User: A tryptophan sits among the helices at one site on the DUF835 domain-containing protein from Thermococcus sp. How does this minibinder meet it?

Target: MMSLRNRPRSSGRRVVDYRRLPSILKASAGNNLVISRRPPEELEKYGVDYIWVAKVPHPKAIPPSKLHVIEQEVWDRLQREGSNVILDATEYLMIENGVEPTLRFIGKLRDITILHGGEFYVTVSDGLEGRVLSVLRRIVE

Starting binder: MENIEKMSKEELLEELKKMDFGPDYVGPKSLIINHFKELAEKSIKEARKFFKRVLEVAKKRNQ

Computed backbone of the complex, before any changes:
């Protein structure tokens, strides 16, 4: 595995390409809570706690428009047991809620995670606009 | 801020009440204060660890 000693410190370490999710989960110490757009059957293969961001009924589903519900669920889950948190739904949330509300939501999730002693990660795709990515990195890193 | 390990529960609580998280923090401060109180009833060591995490968040959000 490439050492973080060979990269600029912390820059881009917490904001990572979505294809790296398996590597993030393998490399992260402790429990992980994944907030994701991916289908439940894929998330269950990883063996992680998850919130499924989806508009359909499911025991683990929360609609993308209900950001406050996701925030409360993350807080409640971390109160029970501290955990890393990985947000793997960035572009979907931006499409559904707008860029600024999603960036504020991401900042809240990072704060909640740090307050409970975990590390916070966000996945992005190649399609995210560079200016938005820069702001996202300032929030998360 | 003085050495957190030397501060009493009451001193830390007063610091939390005074703390400014900046305009980008929109969470309720009461959640932080209440969680601190809950931790401090069980373990001042855990409450101090939590306080340090609150400082980290506040510093990040004020940059």
């Amino acid at each position: 595995m490439m050492s973080l000693r060979n990269r600029p410190r912390s820059s881009g370490r917490r904001v990572v390409d979505y294809r790296r999710l398996p590597s993030i989960l393998k490399a992260s110490a402790g429990n992980n809570l994944v907030i994701s757009r991916r289908p439940p059957e894929e998330l269950e293969k990883y063996g992680v706690d998850y919130i499924w961001v989806a508009k359909v009924p499911h025991p683990k589903a929360i609609p993308p428009s209900k950001l406050h519900v996701i925030e409360q669920e993350v807080w409640d889950r971390l109160q029970r047991e501290g955990s890393n948190v990985i947000l793997d739904a960035t572009e979907y949330l931006m499409i559904e809620n707008g860029v600024e509300p999603t960036l504020r939501f991401i900042g809240k999730l990072r704060d909640i995670t740090i307050l409970h002693g975990g590390e916070f990660y966000v996945t992005v795709s190649d399609g995210l606009e560079g200016r938005v990515l820069s702001v996202l990195r300032r929030i998360v890193e | 801020m003085e050495n957190i390990e030397k501060m009493s529960k009451e001193e830390l609580l007063e610091e939390l009440k005074k703390m400014d998280f900046g305009p980008d923090y929109v969470g309720p401060k009461s959640l932080i204060i209440n969680h601190f109180k809950e931790l401090a009833e069980k373990s001042i060591k855990e409450a101090r660890k939590f306080f340090k995490r609150v400082l980290e968040v506040a510093k990040k959000r004020n940059q």

Advisor: The binder's second helix touches that tryptophan, target W75, while its third lies across target D111, I114 and L115. All structures and binding effects here are computed, not measured.

User: What does P28L do? This binder proline, in helix 2, has no steady target contact.

Advisor: Predicted affinity increases greatly, making this mutant the current lead. L28 rests against target W75, probably burying nonpolar surface that proline leaves open. Binder D24 and Y25 also gain hydrogen bonds to target K108 and D111, respectively.

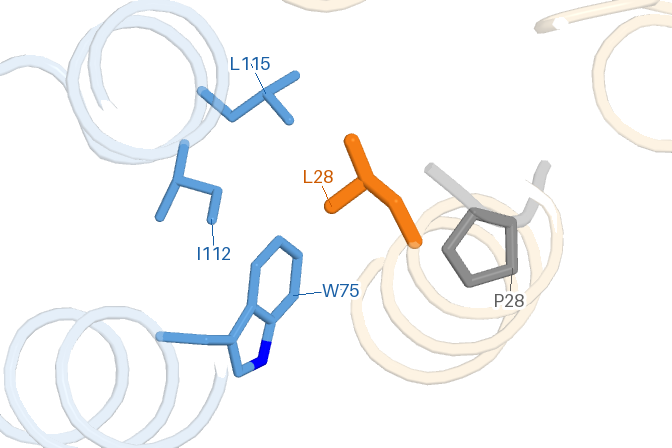
P28L, with the old side chain gray, the new one orange, and target W75, I112 and L115 blue. The close-ups each come from a single predicted structure, whose polar contacts are dashed; the description keeps to bonds found in a majority of the models.

User: And L31Q with A58Y? L31, in helix 2, touches target W75; A58, in helix 3, makes no contact.

Advisor: The pair comes out ahead in the prediction and is carried forward. Q31 keeps the tryptophan contact and hydrogen-bonds to target Q72, while Y58 stays off the interface. The amide may help, but neither mutation is isolated.

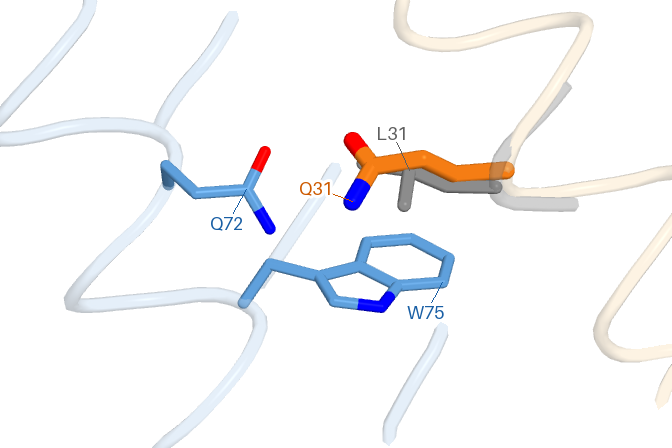
L31Q beside target Q72 and W75.

User: What about K60R in helix 3? The lysine lies against target R110 and hydrogen-bonds to the backbone of target R138.

Advisor: Predicted affinity is about level, so the current lead stays. Arginine adds a bond to target I139's backbone, but still places a positive charge beside R110.

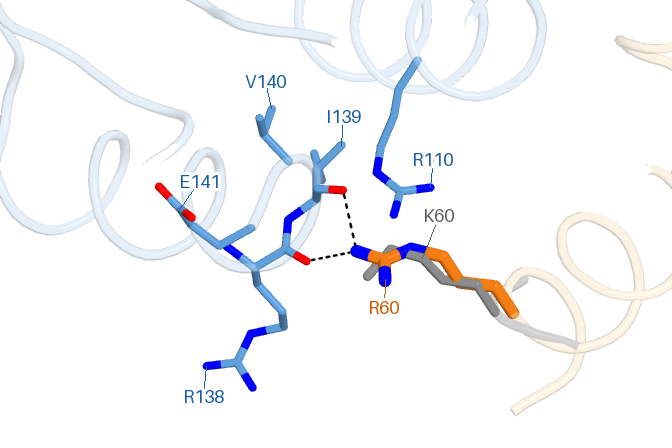
K60R near target R110, R138 and I139.

User: I4V with H35F? Loop residue I4 makes no contact; H35, in helix 2, touches target W75 and hydrogen-bonds to target Q79.

Advisor: The prediction hardly moves, and neither is kept. F35 touches both residues plus target H116, perhaps trading the hydrogen bond for broader packing. V4 remains uninvolved.

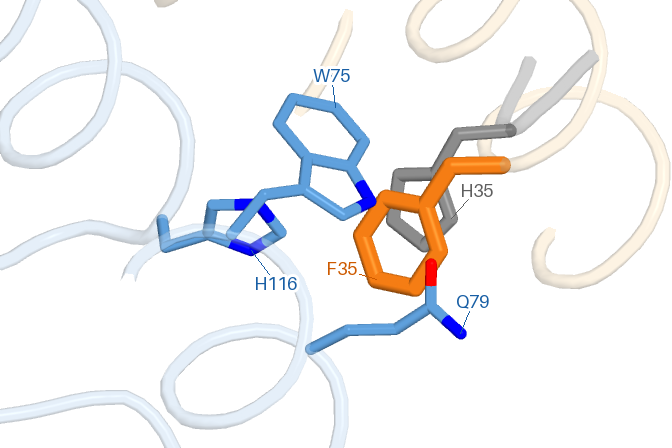
H35F with target W75, Q79 and H116.

User: Suppose H35F comes with L12M in helix 1 and E41K in helix 2, both off the interface?

Advisor: This mutant ties with the current lead in the prediction and is set aside. F35 again reaches target H116, while M12 and K41 find no partner.

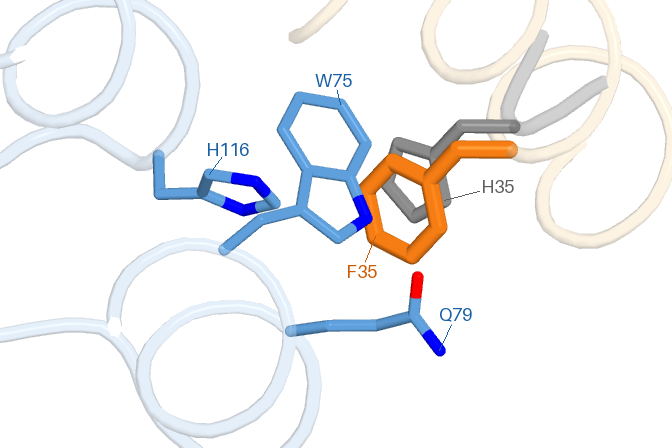
H35F facing target W75, Q79 and H116.

User: What if H35F and K60R join E38K? E38, in helix 2, only grazes target Q79.

Advisor: This is expected to be a stronger binder and becomes the current lead. F35 spans target W75, Q79 and H116, R60 stays against target R110, and binder L28 gains target K108. K38 has no steady contact. Its charge reversal might help, but the contacts don't explain why this combination succeeds.

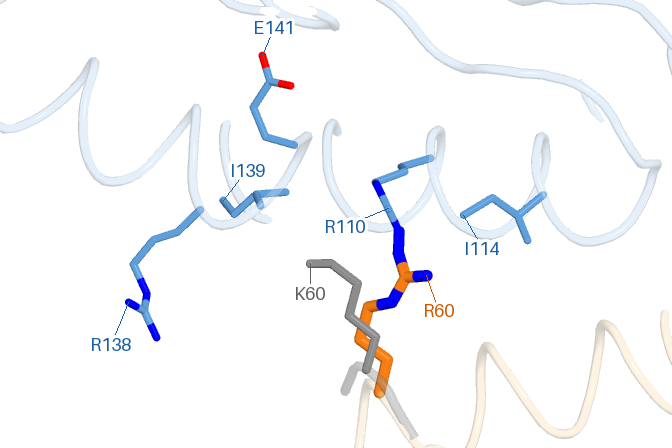
K60R amid target R110, I114 and R138.

User: How about Q31A with R53K? Q31 touches target W75. R53, in helix 3, touches target L115 and G117 and hydrogen-bonds to L115's backbone.

Advisor: Predicted affinity decreases sharply. A31 still meets the tryptophan, but K53 loses the backbone bond and G117, and binder L28 and I32 lose contacts too. Lysine may lack the reach of arginine's guanidinium group, though either mutation could contribute.

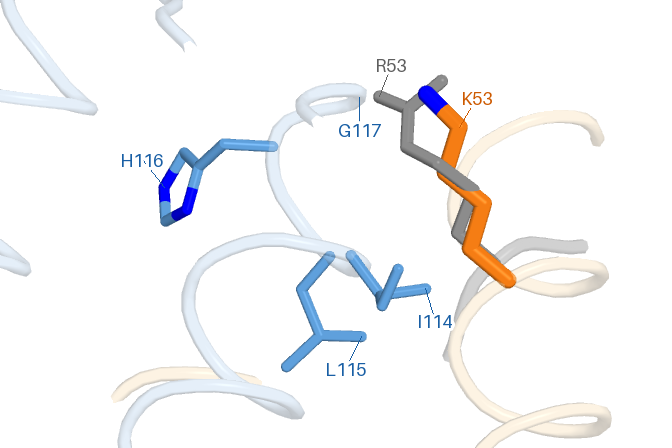
R53K near target L115 and G117.

User: And R53K with I33F in helix 2 and E46A in helix 3, neither position touching the target?

Advisor: That mutant comes out behind in the prediction. F33 and A46 add no contacts. K53 keeps target L115 and G117 but again lacks the backbone bond, a plausible shared cause.

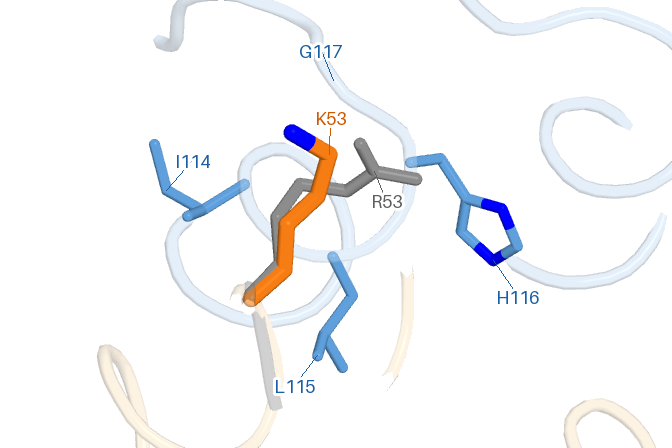
R53K alongside target I114 through G117.

User: Y25N with R53W? Besides replacing that arginine, this removes a loop tyrosine that touches target K108 and hydrogen-bonds to target D111.

Advisor: It is expected to be a much weaker binder. Its placement on the target is too uncertain to read contacts from. Losing the tyrosine ring or accommodating a bulky indole could each be responsible.

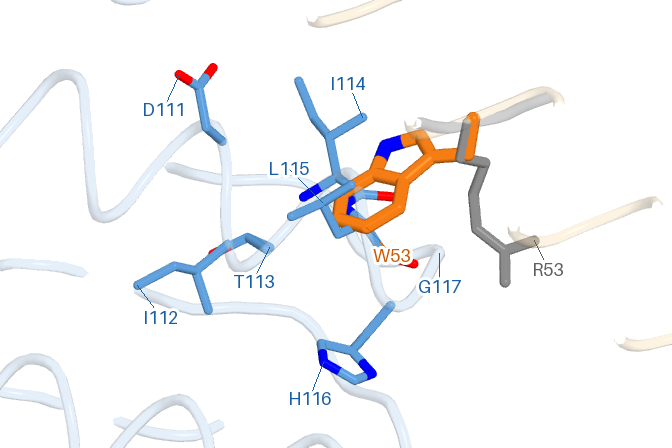
R53W laid onto the earlier design's pose, near target I114, L115 and G117.

User: What of F50L with V57Y, in helix 3? Both original residues touch target L115, and V57 also meets target D111 and I114.

Advisor: The pair falls far behind in the prediction, with no reliable binding arrangement. Tyrosine may be too large for valine's space, although shrinking F50 could also matter.

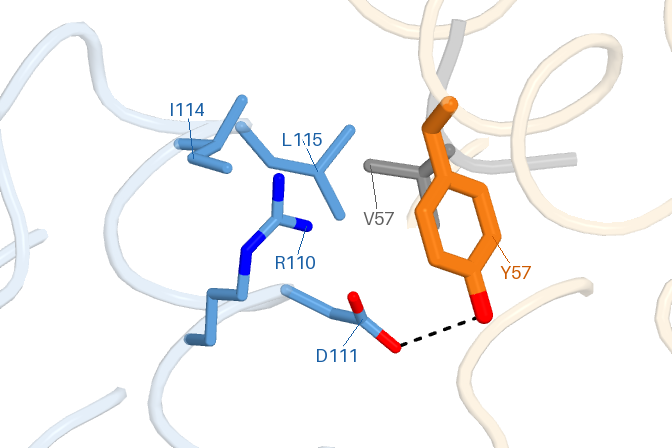
V57Y with target D111, I114 and L115.

User: F35L with R60Q? F35 covers target W75, Q79 and H116; R60 sits by the like-charged target R110.

Advisor: Predicted affinity decreases. Q60 hydrogen-bonds to R110, but L35 retains only W75. The lost aromatic coverage probably outweighs any relief from charge repulsion.

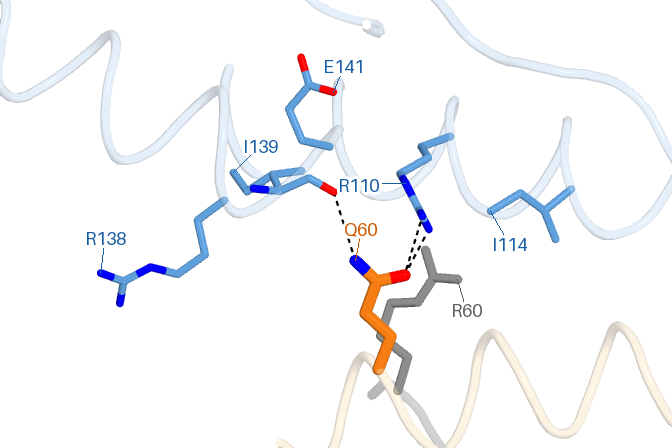
R60Q near target R110 and I114.

User: What does R53Y do alone, replacing the arginine bonded to target L115's backbone?

Advisor: A weaker binder is expected. Tyrosine still touches target L115 and G117 but makes no backbone bond, suggesting that packing alone cannot replace arginine here.

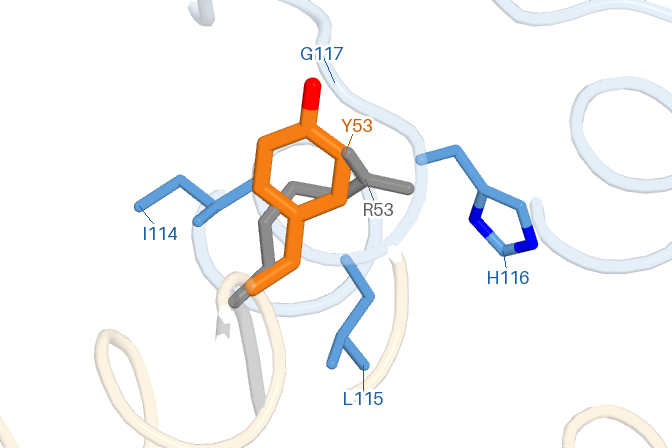
R53Y beside target L115 and G117.

User: And the reversions F35H and Y58A? F35 has its three target partners, while Y58 has none.

Advisor: Together they come out behind in the prediction. H35 keeps target W75 and H116 but loses Q79. Phenylalanine may fit better in this background, or Y58 may help indirectly.

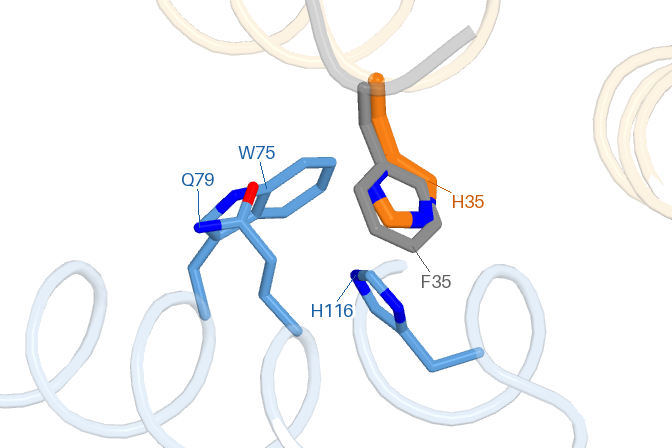
F35H among target W75, Q79 and H116.

User: What about Y25S, F50Y and R60Q? Y25 meets target K108 and D111, F50 target L115, and R60 target R110.

Advisor: Predicted affinity decreases steeply. Y50 keeps L115 and Q60 bonds to R110, but S25 loses touch with the target, and binder D24 and L28 let go of K108. Serine seems too small to anchor the loop, though its effect is not isolated.

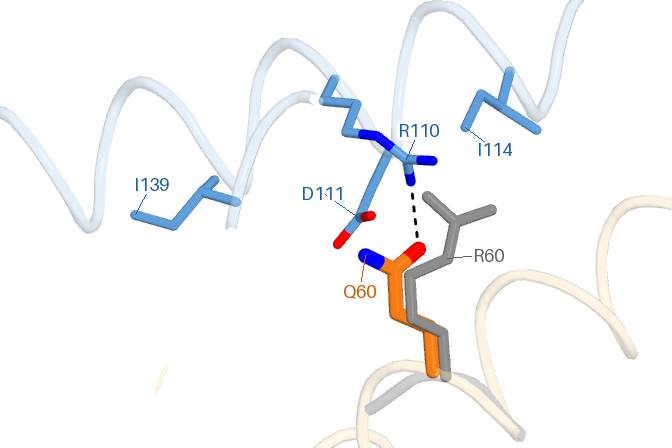
R60Q with target R110, D111 and I114.

User: I32V, F35L and E56Y? I32, in helix 2, touches target W75 and L115, F35 shares that tryptophan, and E56, in helix 3, brushes target I114.

Advisor: This mutant is expected to be a weaker binder. Y56 meets I114 and hydrogen-bonds to target R110, but V32 scarcely reaches its partners and L35 misses target H116. The smaller side chains probably loosen the nonpolar packing.

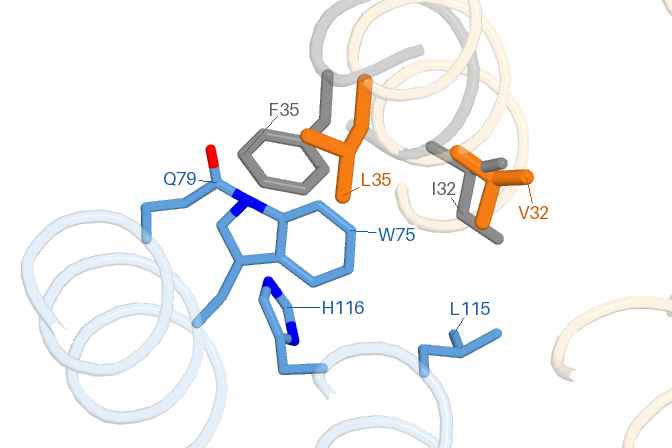
F35L and I32V near target W75, Q79, L115 and H116.

User: L28F with F35I? L28 lies among target W75, K108, I112 and L115, and F35 against target W75, Q79 and H116.

Advisor: The prediction puts it far behind the current lead. F28 keeps leucine's partners, but I35 holds only Q79, and binder I32 loses W75. The larger ring may displace helix 2, or branched isoleucine may cover the tryptophan poorly.

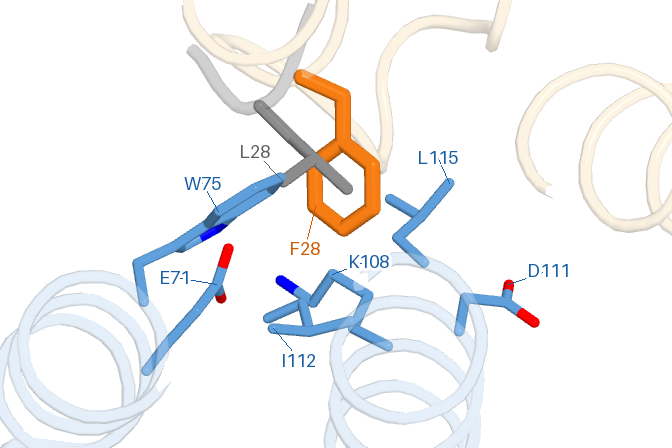
L28F amid target W75, K108, I112 and L115.

User: Which design is best overall?

Advisor: The current lead, carrying P28L, L31Q, H35F, E38K, A58Y and K60R. Its interface is confidently modelled, and it is expected to be a much stronger binder than the start.

Final binder: MENIEKMSKEELLEELKKMDFGPDYVGLKSQIINFFKKLAEKSIKEARKFFKRVLEVYKRRNQ

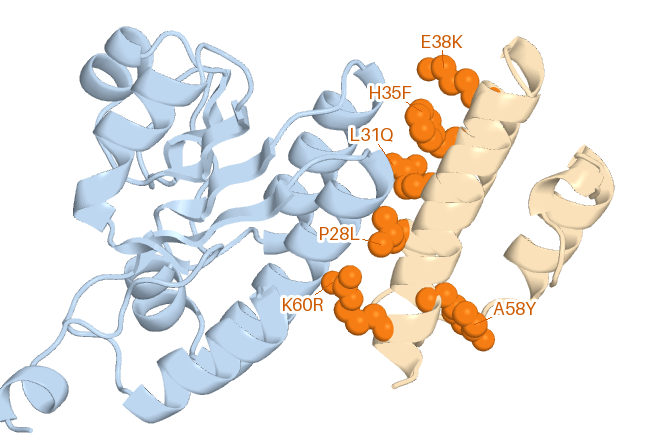
The final complex, with the target pale blue, the binder pale orange and changed side chains as orange spheres.

User: So what does this target want from a binder?

Advisor: The predictions favor well-fitted nonpolar side chains around target W75 and L115: leucine at binder position 28, isoleucine at 32 and phenylalanine at 35, with Q31 alongside and F50, V54 and V57 covering L115 from helix 3. At the edges, they favor tyrosine at 25, bonded to target D111, and arginine at 53, reaching the backbone of target L115. Position 60 accepts lysine or arginine.

They disfavor shrinking 25 or 32, aliphatic replacements at 35, large rings at 28 or 57, and giving up arginine at 53. Single mutations support L28 and R53; the other preferences rest on combined mutations and are less certain.